Interviewer: The target is D-aminoacyl-tRNA deacylase from Streptomyces avermitilis: MRAVVQRVDGASVVVEGENGPETVGEINGEGLCVLVGVTHDDTEEKAAQLARKLWSVRMLADEKSCSDIDAPLLVISQFTLYGDARKGRRPTWNAAAPGDVAEPLVDEVVARLRALGATVATGRFGAQMRVSLTNDGPFTVLIEN

The starting minibinder is: GSSSSRSFDIIIFLDDDDDEEDLKEYELDLGDGITVRVVVRADADPEEVVNRLIIVLLVLQDVPYNADFVERLIEAFRKLQ

Structure prediction before any mutation:
Amino acid sequence: MRAVVQRVDGASVVVEGENGPETVGEINGEGLCVLVGVTHDDTEEKAAQLARKLWSVRMLADEKSCSDIDAPLLVISQFTLYGDARKGRRPTWNAAAPGDVAEPLVDEVVARLRALGATVATGRFGAQMRVSLTNDGPFTVLIEN
Amino acid sequence: GSSSSRSFDIIIFLDDDDDEEDLKEYELDLGDGITVRVVVRADADPEEVVNRLIIVLLVLQDVPYNADFVERLIEAFRKLQ
């Protein structure tokens, strides 16, 4: 399971529906924007491990974690995290799990974060999403388990 | 001409249970004002690091796939080996 994690000052996700754009998730203030990718061999235990790491990673201001300051997380699925682009051509996504495997595991990450006490906003699985965020630096974290 | 110097600081955790000690930092100059600093466990396979780095940078940049960018990243990382 992979997560690309950015420190943000606000983030939102909009989906392009038949009736125009719709904001489906939003966080305000200092927090994390988390893109989650799922591979074929992922499990609920890996989702729980990822949630614990996301909650405790000290990447906010003053080396604080979300758990230290009760910061919100925006969690959205991103299958392209399992792309393979090493050949200098178009990426392949053979390692990305299909939607019926991926969706429950992304939901499990969210459920485990909420069980830890986190405030979690989500996107819409399988939708074409546009993420808007203010990057609050200084670094981006990839967590893979 | 924009003078958009870009710097990316990326930390890669390949095993989040117990890895906090032997980290190694790489600084990559991709040209065109683009610099990448990546921190990862010292025993990580360089080819696996390059693959993760490509994926992160493509996702962060929100740009179409660019074979020239990927090739520059591979070449810069190989020079540090």

Designer: None of these binders has been made or tested, so every structure and outcome is a prediction.

Interviewer: The first candidate has F to R at position 13, D to T at 17, V to T at 56 and L to H at 60. F13 rests against target K53, V141 and I143, V56 against target L142, and L60 against target Q6 and T140. D17 has no steady partner.

Designer: The set is computed to be unfavorable. R13 puts a positive charge near target K53, T56 only grazes the target, and H60 hydrogen-bonds to target T140. Repulsion and poorer nonpolar packing may both contribute.

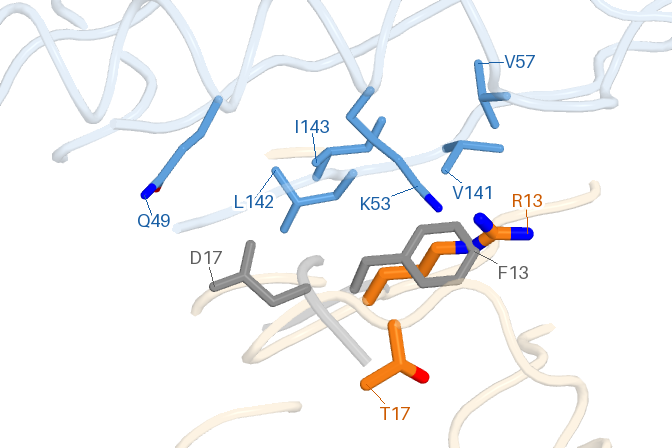
F to R at 13 and D to T at 17 near target K53 and V141, with old side chains gray, new ones orange and target residues blue. The close-ups each come from a single predicted structure, whose polar contacts are dashed; some don't hold up in repeat predictions, and the text doesn't count them.

Interviewer: What about D to H at position 16, I to V at 54, L to W at 60 and V to A at 70? Apart from L60, these barely reach the target.

Designer: This is expected to be a weaker binder than the parent. W60 finds no steady contact, nor do H16 and A70. Tryptophan may fit poorly where leucine sat.

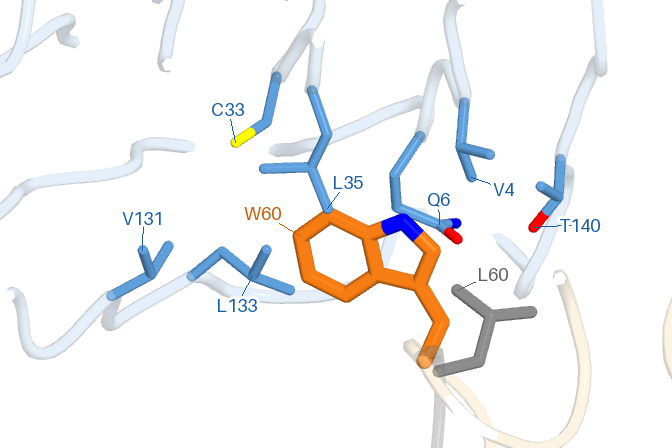
L to W at 60, with target V4, Q6 and T140.

Interviewer: Take D to Q at position 9, D to I at 15 and L to N at 60. D9 lies against target F139, and D15 brushes target E144.

Designer: Together they are computed to be unfavorable. I15 gains packing around target Q49, K53 and I143, but Q9 leaves target F139, and N60 trades packing for a hydrogen bond to target T140. Those losses may outweigh the gain.

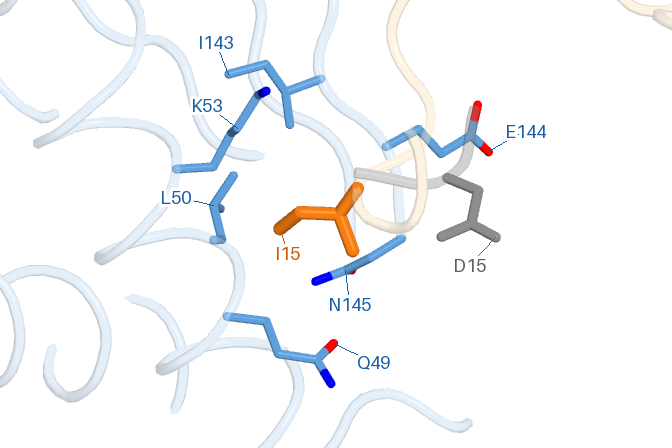
D to I at 15, with target Q49, K53 and I143.

Interviewer: And F to L at position 13, D to N at 15, D to E at 16 and Y to L at 65? Y65 lies along the target's A85 to P91 stretch.

Designer: Predicted binding is essentially unchanged, so the parent stays. L13 still covers target V141 and I143, and E16 reaches target Q49. L65 loses its contacts, suggesting that the tyrosine is dispensable.

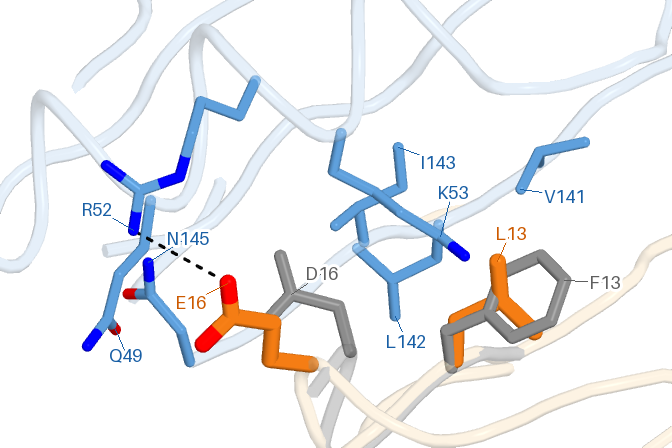
F to L at 13 and D to E at 16, with target Q49, V141 and I143.

Interviewer: Next come E to G at position 48 and I to Y at 55. E48 forms a salt bridge with target R86, and I55 sits on target L81 and G83.

Designer: The pair is computed to be strongly unfavorable. The bridge disappears, and Y55 leaves target L81 to hydrogen-bond with the target backbone at G83 and D84. Glycine may also destabilize the binder's helix.

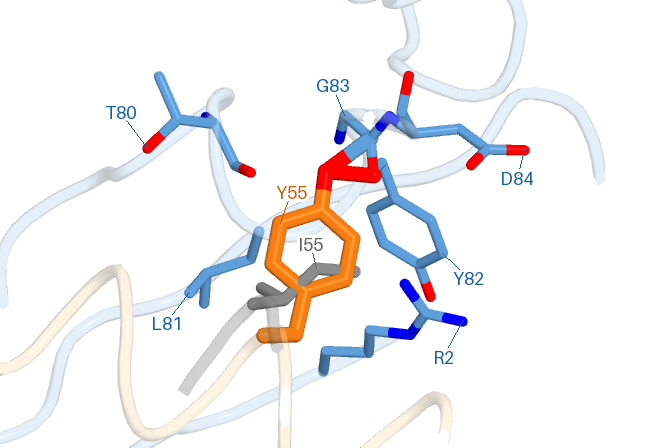
I to Y at 55, with target L81, G83 and D84.

Interviewer: How about I to M at position 11, F to L at 13 and N to D at 51? I11 touches target F139, F13 shares its strand, and N51 leans on target R86.

Designer: This is expected to be a stronger binder and becomes the parent. M11 spans target F139 and V141, L13 keeps the strand's backbone hydrogen bonds, and binder D51 and E47 both form salt bridges with target R86. Charge pairing and packing plausibly help, though no mutation is isolated.

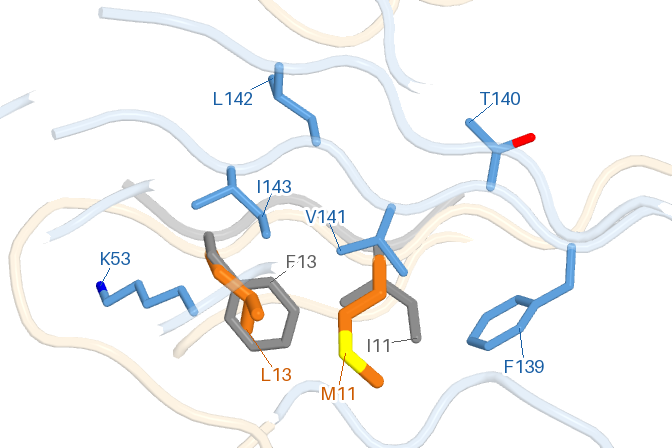
F to L at 13 and I to M at 11, with target F139 and V141.

Interviewer: Now try D to S at position 17, D to Y at 19 and E to M at 47. D17 has a backbone hydrogen bond with target K53, D19 skims target R58, and E47 pairs with target R86.

Designer: The computed effect is neutral, and nothing carries forward. S17 keeps the bond, Y19 lies against target R58, and M47 against target R86. Packing may compensate for the lost salt bridge.

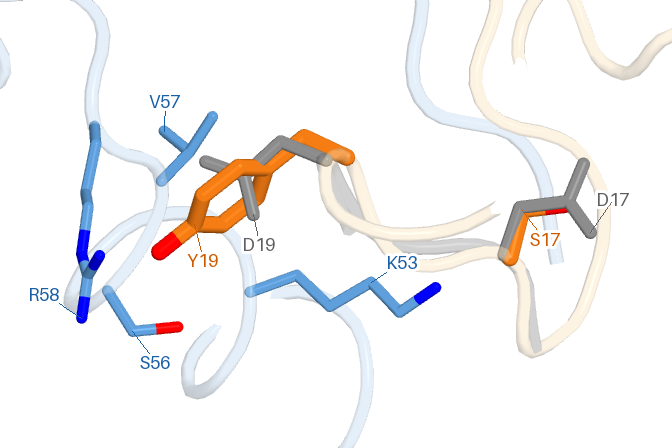
D to Y at 19 and D to S at 17, with target K53 and R58.

Interviewer: What of L to R at position 14 and I to Y at 74? L14 contacts target E144, while I74 hardly reaches target R86.

Designer: Expected binding stays about level, and so the parent stands. Both new residues make only glancing contact, and R14 forms no salt bridge with target E144.

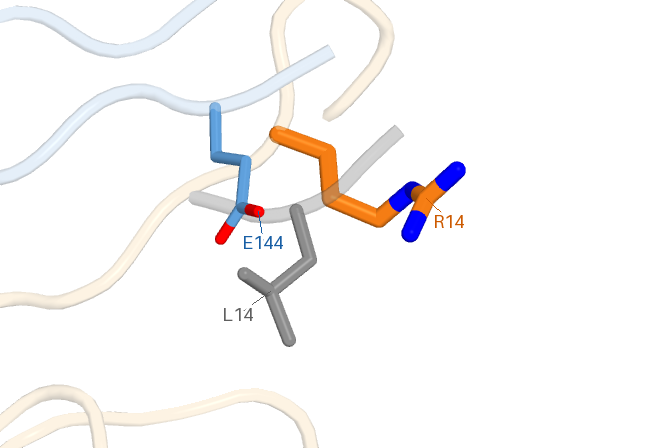
L to R at 14, with target E144.

Interviewer: Consider D to R at position 9 and Y to L at 65. In this parent, D9 has only a backbone bond with target T140, and Y65 contacts target A85.

Designer: The combination is computed to be favorable, and both mutations are kept. R9 retains the bond and lies against target F139, while L65 has no steady contact. Arginine's long side chain may suit that aromatic ring, but its effect isn't tested alone.

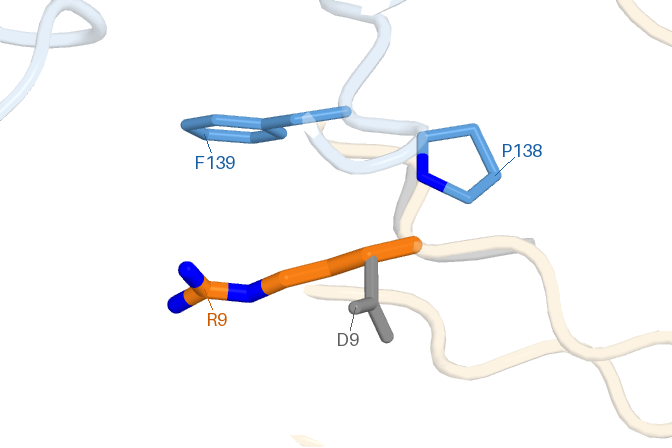
D to R at 9, with target P138 and F139.

Interviewer: Then there is I to Q at position 10, D to W at 16, D to I at 19 and D to Q at 51. I10 and D16 make faint contact, D19 meets target V57 and R58, and D51 pairs with target R86.

Designer: A much weaker binder is expected. The binder shifts, with W16 on target V141 and L13 taking over R9's backbone bond to target T140. I19 loses contact and Q51 loses the salt bridge. The strand appears to slip out of register.

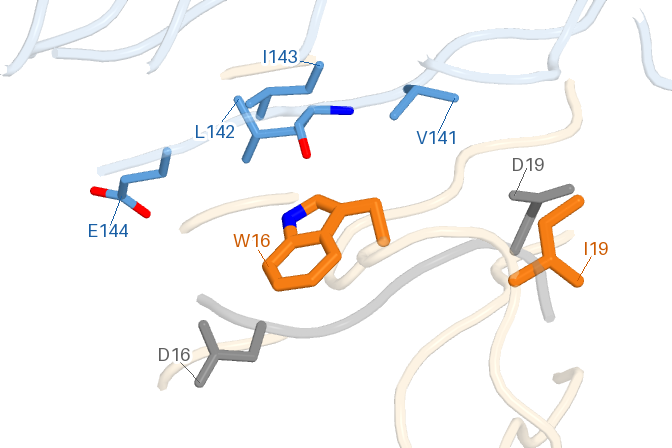
D to W at 16 and D to I at 19 near target V141 and I143, with the old binder laid onto the new pose.

Interviewer: Suppose we take M to V at position 11, I to M at 12, E to Q at 47 and V to T at 59. M11 covers target F139 and V141, I12 grazes target L142, E47 pairs with target R86, and V59 touches target L81.

Designer: These are computed to be unfavorable. V11 keeps the same partners and M12 settles on target L142, but Q47 loses the salt bridge. Since methionine at 47 was tolerated, that loss alone may not explain it. T59 also brings a hydroxyl beside nonpolar target V4 and L81.

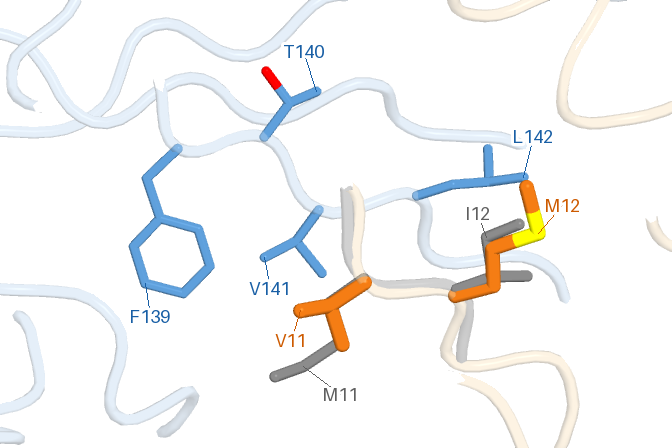
M to V at 11 and I to M at 12, with target F139, V141 and L142.

Interviewer: What happens with L to W at position 14, R to H at 52 and I to V at 55? L14 touches target E144, R52 forms a salt bridge with it, and I55 rests on target L81.

Designer: Expect a weaker binder. W14 barely meets target E144, and H52 offers it a hydrogen bond in place of the bridge. V55 still reaches target L81, so the lost charge pair is a plausible cause.

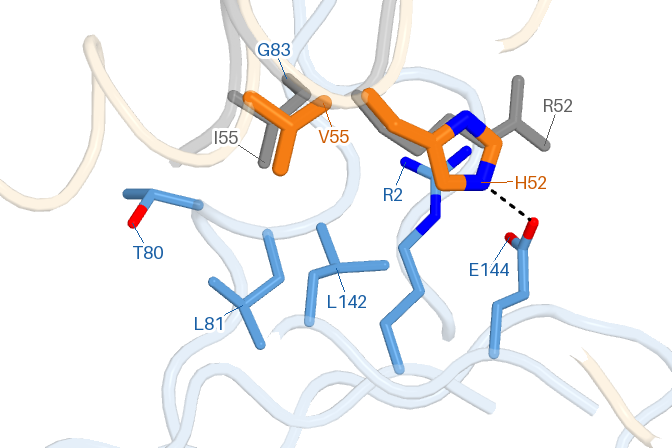
R to H at 52 and I to V at 55, with target L81 and E144.

Interviewer: And L to F at position 58 with L to I at 60? L58 contacts target A85, and L60 target Q6 and T140.

Designer: That pairing is computed to be unfavorable. F58 has no steady partner, and I60 touches target V4 instead. Leucine's shape may matter at 60, since even its isomer misses the original contacts.

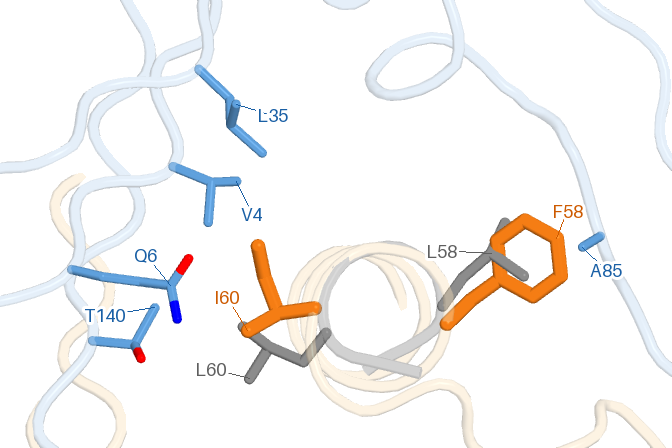
L to I at 60 and L to F at 58, with target V4, Q6 and A85.

Interviewer: Another candidate has D to P at position 16, D to N at 29, E to R at 48 and L to A at 58. D16 brushes target K53, L58 touches target A85, and D29 and E48 have no steady contact here.

Designer: It is expected to be a stronger binder and replaces the parent. P16 nestles against target Q49 and N145, and may stiffen the binder's loop. R48 only skims target E144, while N29 and A58 have no steady partners. The credit can't be divided.

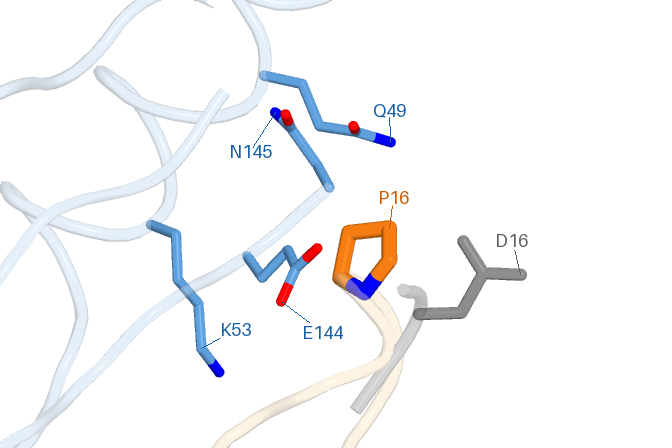
D to P at 16, with target Q49 and N145.

Interviewer: How do R to N at position 9, E to L at 21 and E to M at 47 fare? R9 lies on target F139, E21 pairs with target R58, and E47 with target R86.

Designer: No real change is computed, so the parent remains. N9 also lies on target F139 and hydrogen-bonds to the backbone of target P138. Both glutamate bridges vanish, but binder D19 gains one with target K53, perhaps compensating.

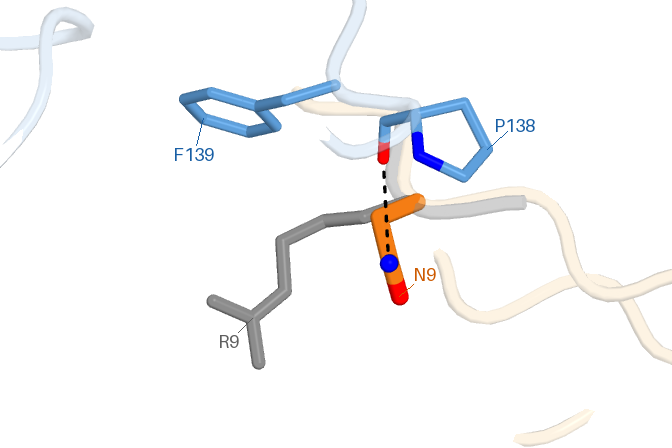
R to N at 9, with target P138 and F139.

Interviewer: Take E to A at position 21 and R to E at 52. Their salt bridges are with target R58 and E144 respectively, and R52 also sits near target R2.

Designer: The result is expected to be a weaker binder. A21 loses contact, and E52 faces target E144 with a like charge. Losing E21 was tolerated before, which points toward the charge reversal.

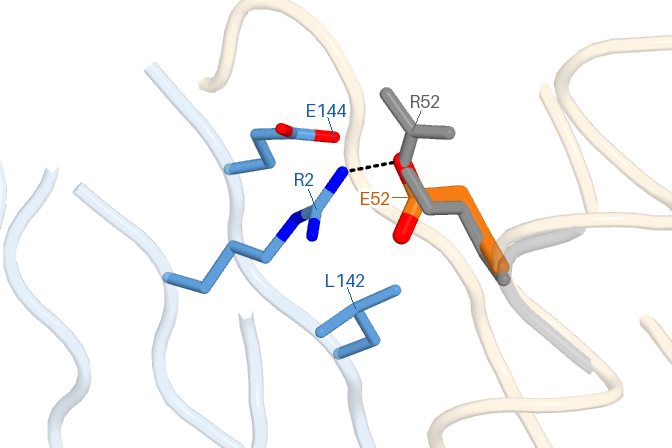
R to E at 52, with target R2, L142 and E144.

Interviewer: What about M to E at position 11, E to F at 20, D to N at 51 and V to I at 56? M11 covers target F139 and V141, E20 pairs with target K53, D51 with target R86, and V56 touches target T140 and L142.

Designer: This is computed to be highly unfavorable. E11 leaves target F139 and puts a charge against nonpolar target V141. F20 and N51 lose their salt bridges, and I56 no longer meets target T140. These losses probably add up.

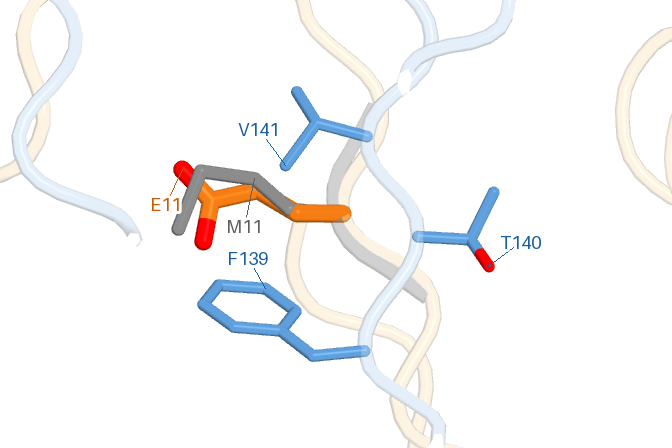
M to E at 11, with target F139 and V141.

Interviewer: Which design comes out best overall?

Designer: The one that introduced P16, expected to be a much stronger binder than the start. It carries R9, M11, L13, P16, N29, R48, D51, A58 and L65: GSSSSRSFRIMILLDPDDDEEDLKEYELNLGDGITVRVVVRADADPERVVDRLIIVLAVLQDVPLNADFVERLIEAFRKLQ

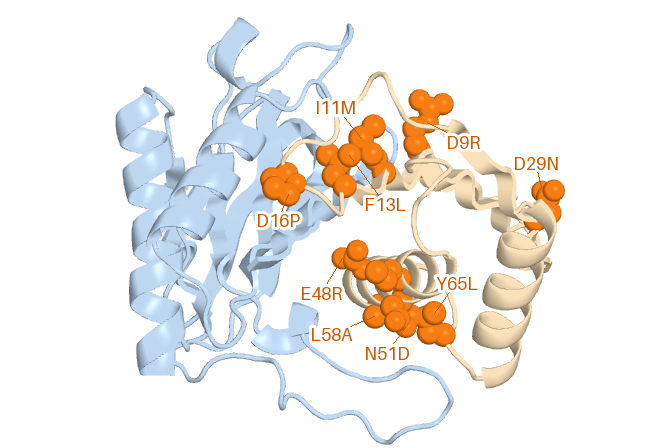
The final complex, with the target pale blue, the binder pale orange and side chains that differ from the start as orange spheres.

Interviewer: What does this target want from a binder?

Designer: The predictions favor a strand at binder positions 9 to 13 that pairs with the target backbone from P138 to E144, with nonpolar M11 and L13 covering target F139, V141 and I143. Position 9 accommodates arginine or asparagine. In the binder's loop, they favor P16 followed by acidic residues facing target K53 and R58. On its helix, they favor D51 toward target R86, R52 toward target E144, and aliphatic I55, V56, V59 and L60 against target L81, L142, L35 and Q6.

They disfavor charge at 11, like charges at 13 or 52, aromatic bulk at 55 and replacing L60, though each of these was tried only alongside other mutations.